User: The target is Immunity protein 10 from Alloalcanivorax.

Target sequence: MNATRVTFHARSVVLDHPEGFCYLLGFADDPENPERYLVLQRDFEALEAVEEAPGYYLEWCDPEHGGWGGVDTVTQTADALTLTFEAAVGEMLGLRCLTITFDAGGVDDATLSARLERMFRDCGVRLSLL

Starting nanobody sequence: QVQLQESGGGLVQAGGSLRLSCAASGSTSFIRFTGWYRQAPGKEREQVAGITNIGRTKYADSVKGRFTISRDNDTVYLQMNSLKPEDTAVYYCAALKIFVDEDDDEKYYWGQGTQVTVSS

Co-folded model of the target and the binder:
Amino acid sequence: MNATRVTFHARSVVLDHPEGFCYLLGFADDPENPERYLVLQRDFEALEAVEEAPGYYLEWCDPEHGGWGGVDTVTQTADALTLTFEAAVGEMLGLRCLTITFDAGGVDDATLSARLERMFRDCGVRLSLL
Amino acid sequence: QVQLQESGGGLVQAGGSLRLSCAASGSTSFIRFTGWYRQAPGKEREQVAGITNIGRTKYADSVKGRFTISRDNDTVYLQMNSLKPEDTAVYYCAALKIFVDEDDDEKYYWGQGTQVTVSS
Repeated sequence: MNATRVTFHARSVVLDHPEGFCYLLGFADDPENPERYLVLQRDFEALEAVEEAPGYYLEWCDPEHGGWGGVDTVTQTADALTLTFEAAVGEMLGLRCLTITFDAGGVDDATLSARLERMFRDCGVRLSLL
Repeated sequence: QVQLQESGGGLVQAGGSLRLSCAASGSTSFIRFTGWYRQAPGKEREQVAGITNIGRTKYADSVKGRFTISRDNDTVYLQMNSLKPEDTAVYYCAALKIFVDEDDDEKYYWGQGTQVTVSS
């Protein structure tokens, strides 16, 4: 195995950009000093001149290794979110599968589902949001 | 921990220009958004401009076309052209804490502020 399965508990969940600059989803183990975190960002409108970009920015634990696209599947269950990655991206990140857990009732399922749909719209990501 | 230091304020004639700088130090790799805000006496603090770590910008309608925000590494700049007396305020930079506790009232690291005074 050249990639890792990771599970972490998010004590901080951000479902919207606080200033409304873009779509933003953020999950971090520690809000004061995050060691494990996932950030997704997406412009409100696709840039018409840059059609080759996947449309969302992804950052796992290291801002210097952020990149565009790379999520293969996203599965939402009660109080958890599981992501898998395209092979090349998974190798680059050292991450085959990421499960993020939340406190019971800490994240509204319908709100998270809607945010995931808009984040990944038209990007070829397979979503299971029930 | 992040510290922000503003500079570049001062007194300028209407129609003139100033360039503000916001230098960040400390754990700066977690900064995903930096904004410029201003507060005039007796008024609420308002957002002037902002820039994300990936280069997206936004401006208040009152400064659009006159102010330009930009970033070079850990320093964010606000170029202010065609200044008007109504731009007189203390200008603050702020860096967003994107990961906060649900009950945390402080979403930003704030600088100390720099005074901009535009005379008629």

Reply: All structures and outcomes here are computed predictions, untested by experiment.

User: Numbering sequentially along each chain, what does p.Phe99Met do in the nanobody's CDR3?

Reply: The design is predicted to bind worse than the start. Phe99 lies against a broad target patch that includes Val14, Gly26, Phe27, Ala28, Pro31, Tyr37 and Val39. With methionine, the complex has no reliable pose. Methionine is hydrophobic too, so the ring's flat, rigid shape probably matters.

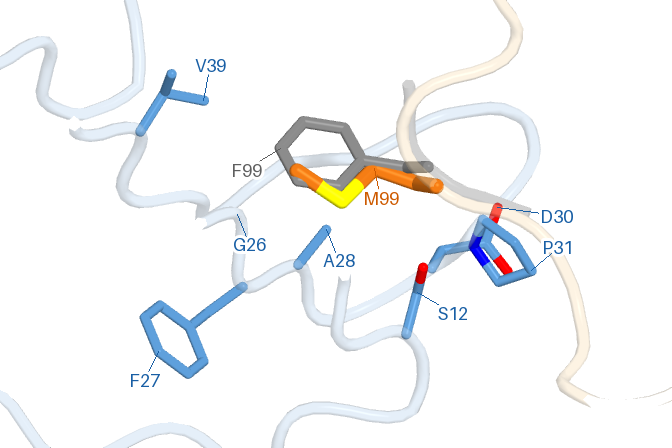
The p.Phe99Met site near target Phe27, Ala28 and Pro31, with the old side chain gray, the new one orange and target residues blue. The close-ups each come from a single predicted structure, whose polar contacts are dashed; some don't hold up in repeat predictions, and the text doesn't count them.

User: What about p.Arg56Trp, in CDR2?

Reply: Computed binding stays about level. Arg56 forms a salt bridge with target Asp43, whereas tryptophan rests against target Cys22, Gln41, Arg42, Asp43 and Trp68. Binder Arg32 also gains contact with target Leu24. Wider packing may offset the lost charge pair. The start remains the running best.

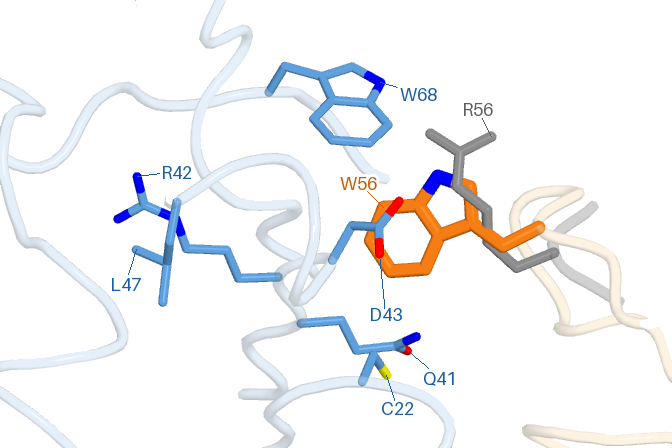
The p.Arg56Trp site with target Cys22, Gln41, Asp43 and Trp68.

User: And p.Phe99Ser?

Reply: Computed binding goes down, and the nanobody's placement becomes uncertain. Small, polar serine is presumably a poor stand-in for a ring covering the largely nonpolar surface around target Val14, Ala28 and Pro31.

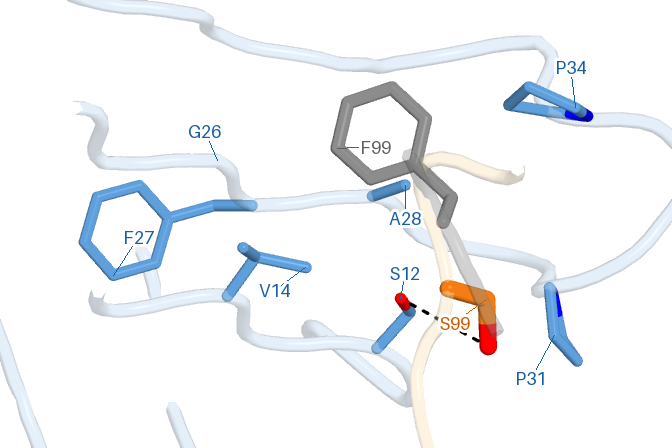
The p.Phe99Ser site with target Val14, Phe27, Ala28 and Pro31.

User: How does p.Ser29Ala fare in CDR1?

Reply: It is predicted to bind much like the start. Ser29 only grazes target Pro63, while alanine settles against target Tyr37. That small nonpolar contact seems to add little, and the edit is not kept.

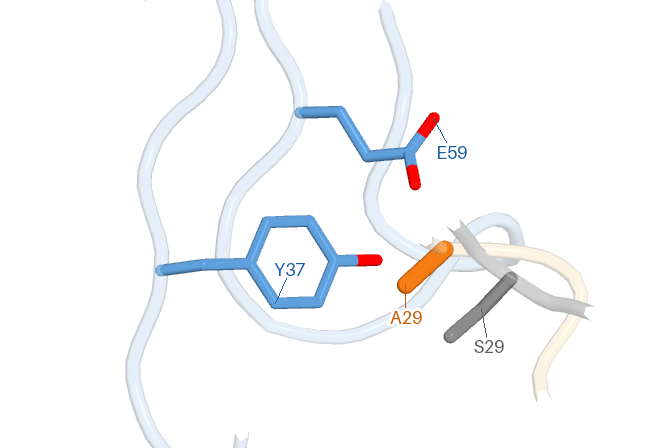
The p.Ser29Ala site with target Tyr37 and Glu59, the old binder overlaid on the new pose.

User: What happens with p.Phe99Ala?

Reply: This design is predicted to bind worse, again without a dependable pose. A methyl group cannot span the patch from target Val14 to Tyr37. Taken with methionine and serine, this suggests that the phenylalanine ring anchors the interface.

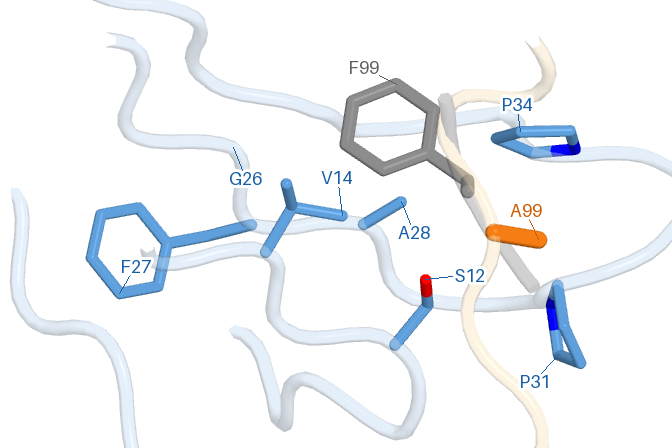
The p.Phe99Ala site with target Val14, Gly26, Phe27 and Pro31.

User: What does p.Lys107Arg do in CDR3?

Reply: Computed binding goes up, making this the running best. Lysine just brushes target Pro18, but arginine packs against it. Both are positively charged, so the gain may come from arginine's longer reach and flat guanidinium group, which offer the proline ring more surface.

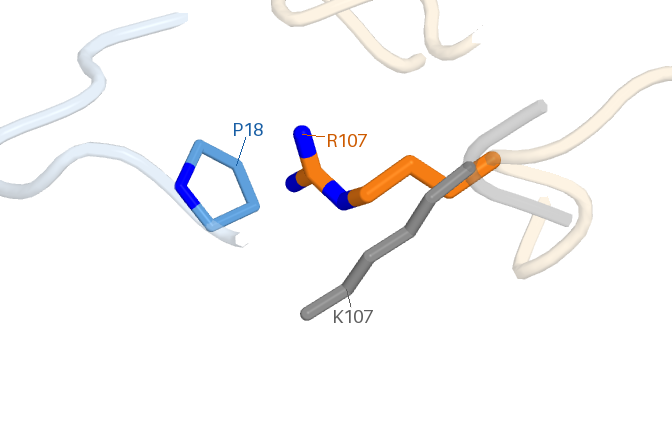
The p.Lys107Arg site with target Pro18.

User: With Arg107 in place, what about p.Ser29His?

Reply: Predicted binding is about the same as for the running best. Histidine turns serine's faint touch on target Pro63 into real packing. As with alanine, extra contact here brings no clear benefit, so Ser29 stays.

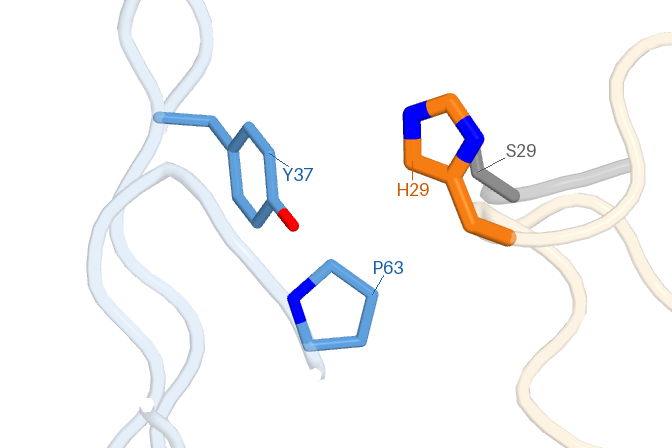
The p.Ser29His site with target Tyr37 and Pro63.

User: And p.Ile98Gly, in CDR3?

Reply: Computed binding holds roughly steady. Ile98 sits against target Leu24, while glycine only skims Val14 and Leu24. Elsewhere, binder Ser29 meets target Pro63, the binder's own Tyr37 hydrogen-bonds to target Glu19, and binder Arg107 forms a salt bridge with target Asp16. These may compensate for the missing side chain. Ile98 is retained.

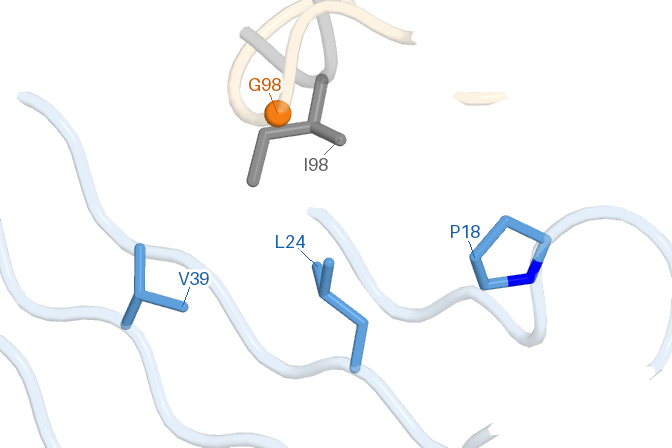
The p.Ile98Gly site with target Pro18, Leu24 and Val39.

User: How about p.Tyr108Thr, further along CDR3?

Reply: The design is predicted to bind about as well as the running best. Tyr108 hydrogen-bonds to target Glu19, whereas the shorter threonine hardly reaches Pro18 and Glu19. That bond appears dispensable, perhaps because water can replace it. The edit is not carried forward.

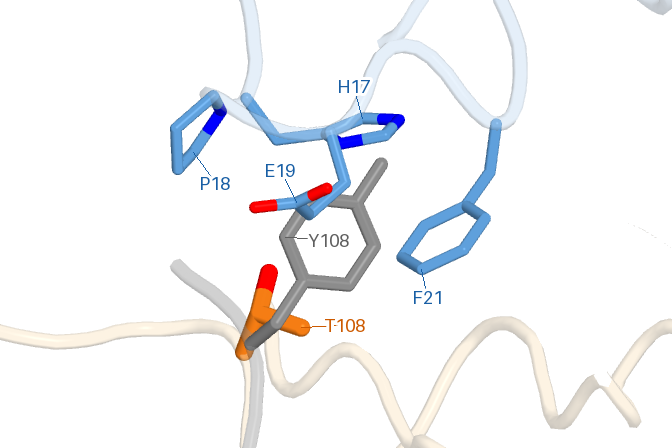
The p.Tyr108Thr site with target Pro18 and Glu19, the old binder overlaid on the new pose.

User: What comes of p.Asn53Thr in CDR2?

Reply: It is predicted to bind worse, so Asn53 stays. Asparagine lightly touches target Gln41, Tyr57 and Glu59, and threonine keeps no consistent contact. Such faint contacts hardly explain the drop. The amide may suit these polar neighbors, or branched threonine may disturb the loop.

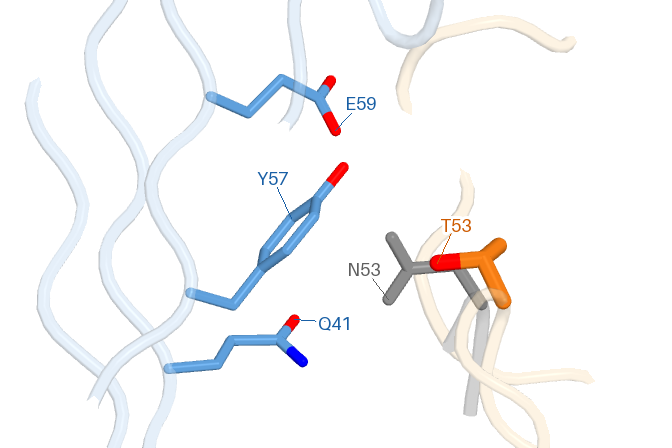
The p.Asn53Thr site with target Gln41, Tyr57 and Glu59.

User: And p.Asp101Pro, in CDR3?

Reply: Computed binding goes up, and this design, with Arg107 and Pro101, becomes the running best. Asp101 lies against target Pro31, yet proline makes no lasting target contact, so the benefit looks indirect. Binder Ser29 gains packing with target Pro63, binder Phe33 with target Leu24, and binder Arg32 hydrogen-bonds to target Tyr37, while binder Arg56 loses its packing with target Asp43. Proline may stiffen the loop carrying Phe99, and removing a negative charge may help against this acidic target.

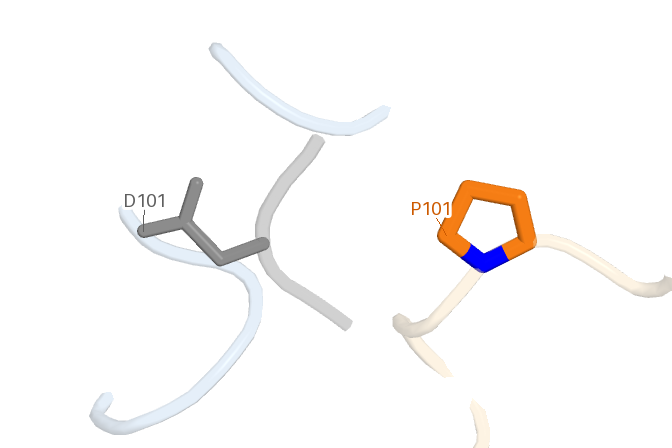
The p.Asp101Pro site, the old binder overlaid on the new pose, with no target residue near enough to draw.

User: From there, what does p.Gly50Tyr do in CDR2?

Reply: There is no clear change in computed binding. Gly50 scarcely meets target Phe21, while tyrosine presses against Glu19 and Phe21. There is apparently room for a ring, but the running best stands.

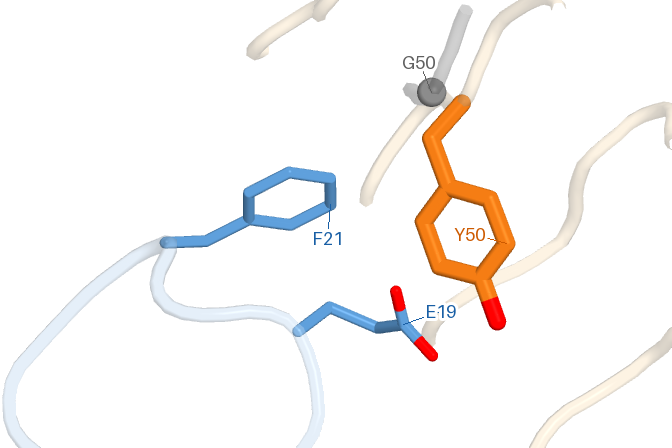
The p.Gly50Tyr site with target Glu19 and Phe21.

User: And p.Gly50Ile?

Reply: This design is also predicted to bind about equally well. Isoleucine makes the nonpolar contact with target Phe21 that glycine nearly lacks. Other binder residues already pack there, which may be why neither larger side chain helps. Gly50 stays.

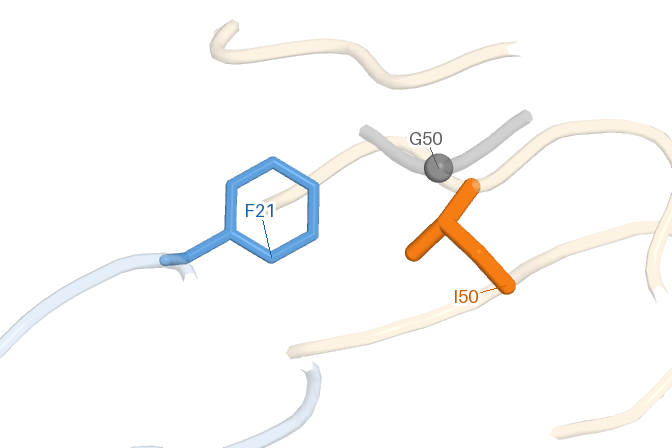
The p.Gly50Ile site with target Phe21.

User: What about p.Val100Tyr, in CDR3?

Reply: Computed binding barely moves. Valine grazes target Pro31 and Glu32, and tyrosine only grazes Pro31, so the ring finds little to rest on. Other contacts are traded: binder Ile98 gains target Val14, for example, while binder Arg32 gains target Leu24 but loses its hydrogen bond to target Tyr37. Val100 is kept.

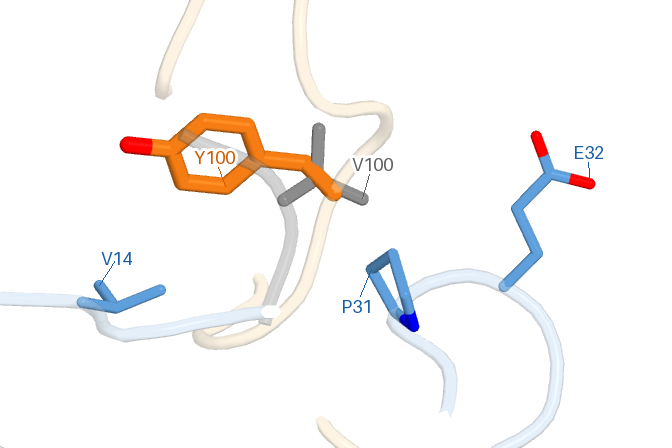
The p.Val100Tyr site with target Val14, Pro31 and Glu32.

User: How does p.Leu96Phe fare in CDR3?

Reply: It is predicted to bind far better and becomes the running best. Leu96 packs against target Pro18 alone, whereas phenylalanine reaches Asp16, His17, Pro18 and Leu24. The pose shifts as well. Binder Arg32, Gln47 and Arg56 gain packing with target Leu24, Phe21 and Asp43, respectively. Binder Ser29 and Phe33 lose target Pro63 and Cys22, and the bond from binder Arg32 to target Tyr37 goes. The larger ring probably fills the space between the target's Pro18 loop and Leu24 strand, though the shift may contribute too.

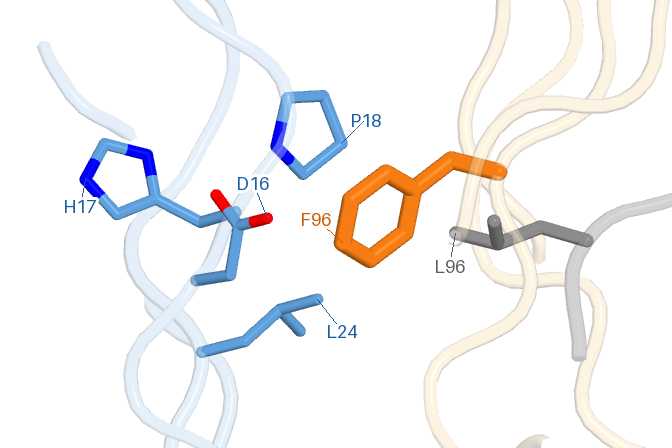
The p.Leu96Phe site with target Asp16, His17, Pro18 and Leu24.

User: Which design is best overall?

Reply: The one carrying p.Leu96Phe/p.Asp101Pro/p.Lys107Arg. It is predicted to bind far better than the start, with a confidently modelled interface.

Final nanobody sequence: QVQLQESGGGLVQAGGSLRLSCAASGSTSFIRFTGWYRQAPGKEREQVAGITNIGRTKYADSVKGRFTISRDNDTVYLQMNSLKPEDTAVYYCAAFKIFVPEDDDERYYWGQGTQVTVSS

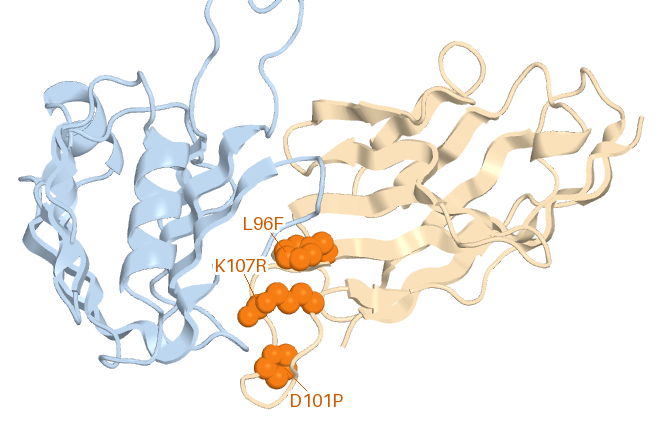
The whole final complex, with the target pale blue, the binder pale orange and the side chains changed by p.Leu96Phe/p.Asp101Pro/p.Lys107Arg as orange spheres.

User: What does this target want from a binder?

Reply: The predictions favor two aromatic rings in CDR3: Phe99 over the target patch around Val14, Phe27, Ala28 and Val39, and Phe96 against target Pro18 and Leu24. They also favor proline at binder position 101, possibly for loop shape, and arginine at 107. In the final model, Pro101 meets target Glu32, and Arg107 lies against target Val14 and Asp16.

Asparagine is preferred to threonine at binder position 53, where it ends up hydrogen-bonded to target Gln41. Nonpolar binder residues supply further packing: Phe30 with target Pro34 and Tyr37, Phe33 with target Pro18 and Phe21, and Ile54 with target Tyr57 and Trp68. Salt bridges join binder Arg32, Arg56, Lys58 and Glu102 to target Glu59, Asp43, Glu45 and Arg11, respectively. Of these supporting packing and salt-bridge positions, only 56 is varied, and it tolerates tryptophan.

The predictions argue against trading Phe99 for a small or flexible side chain, or Asn53 for threonine. Added bulk at binder positions 29, 50 and 100 brings no clear computed gain, even where it creates new contacts.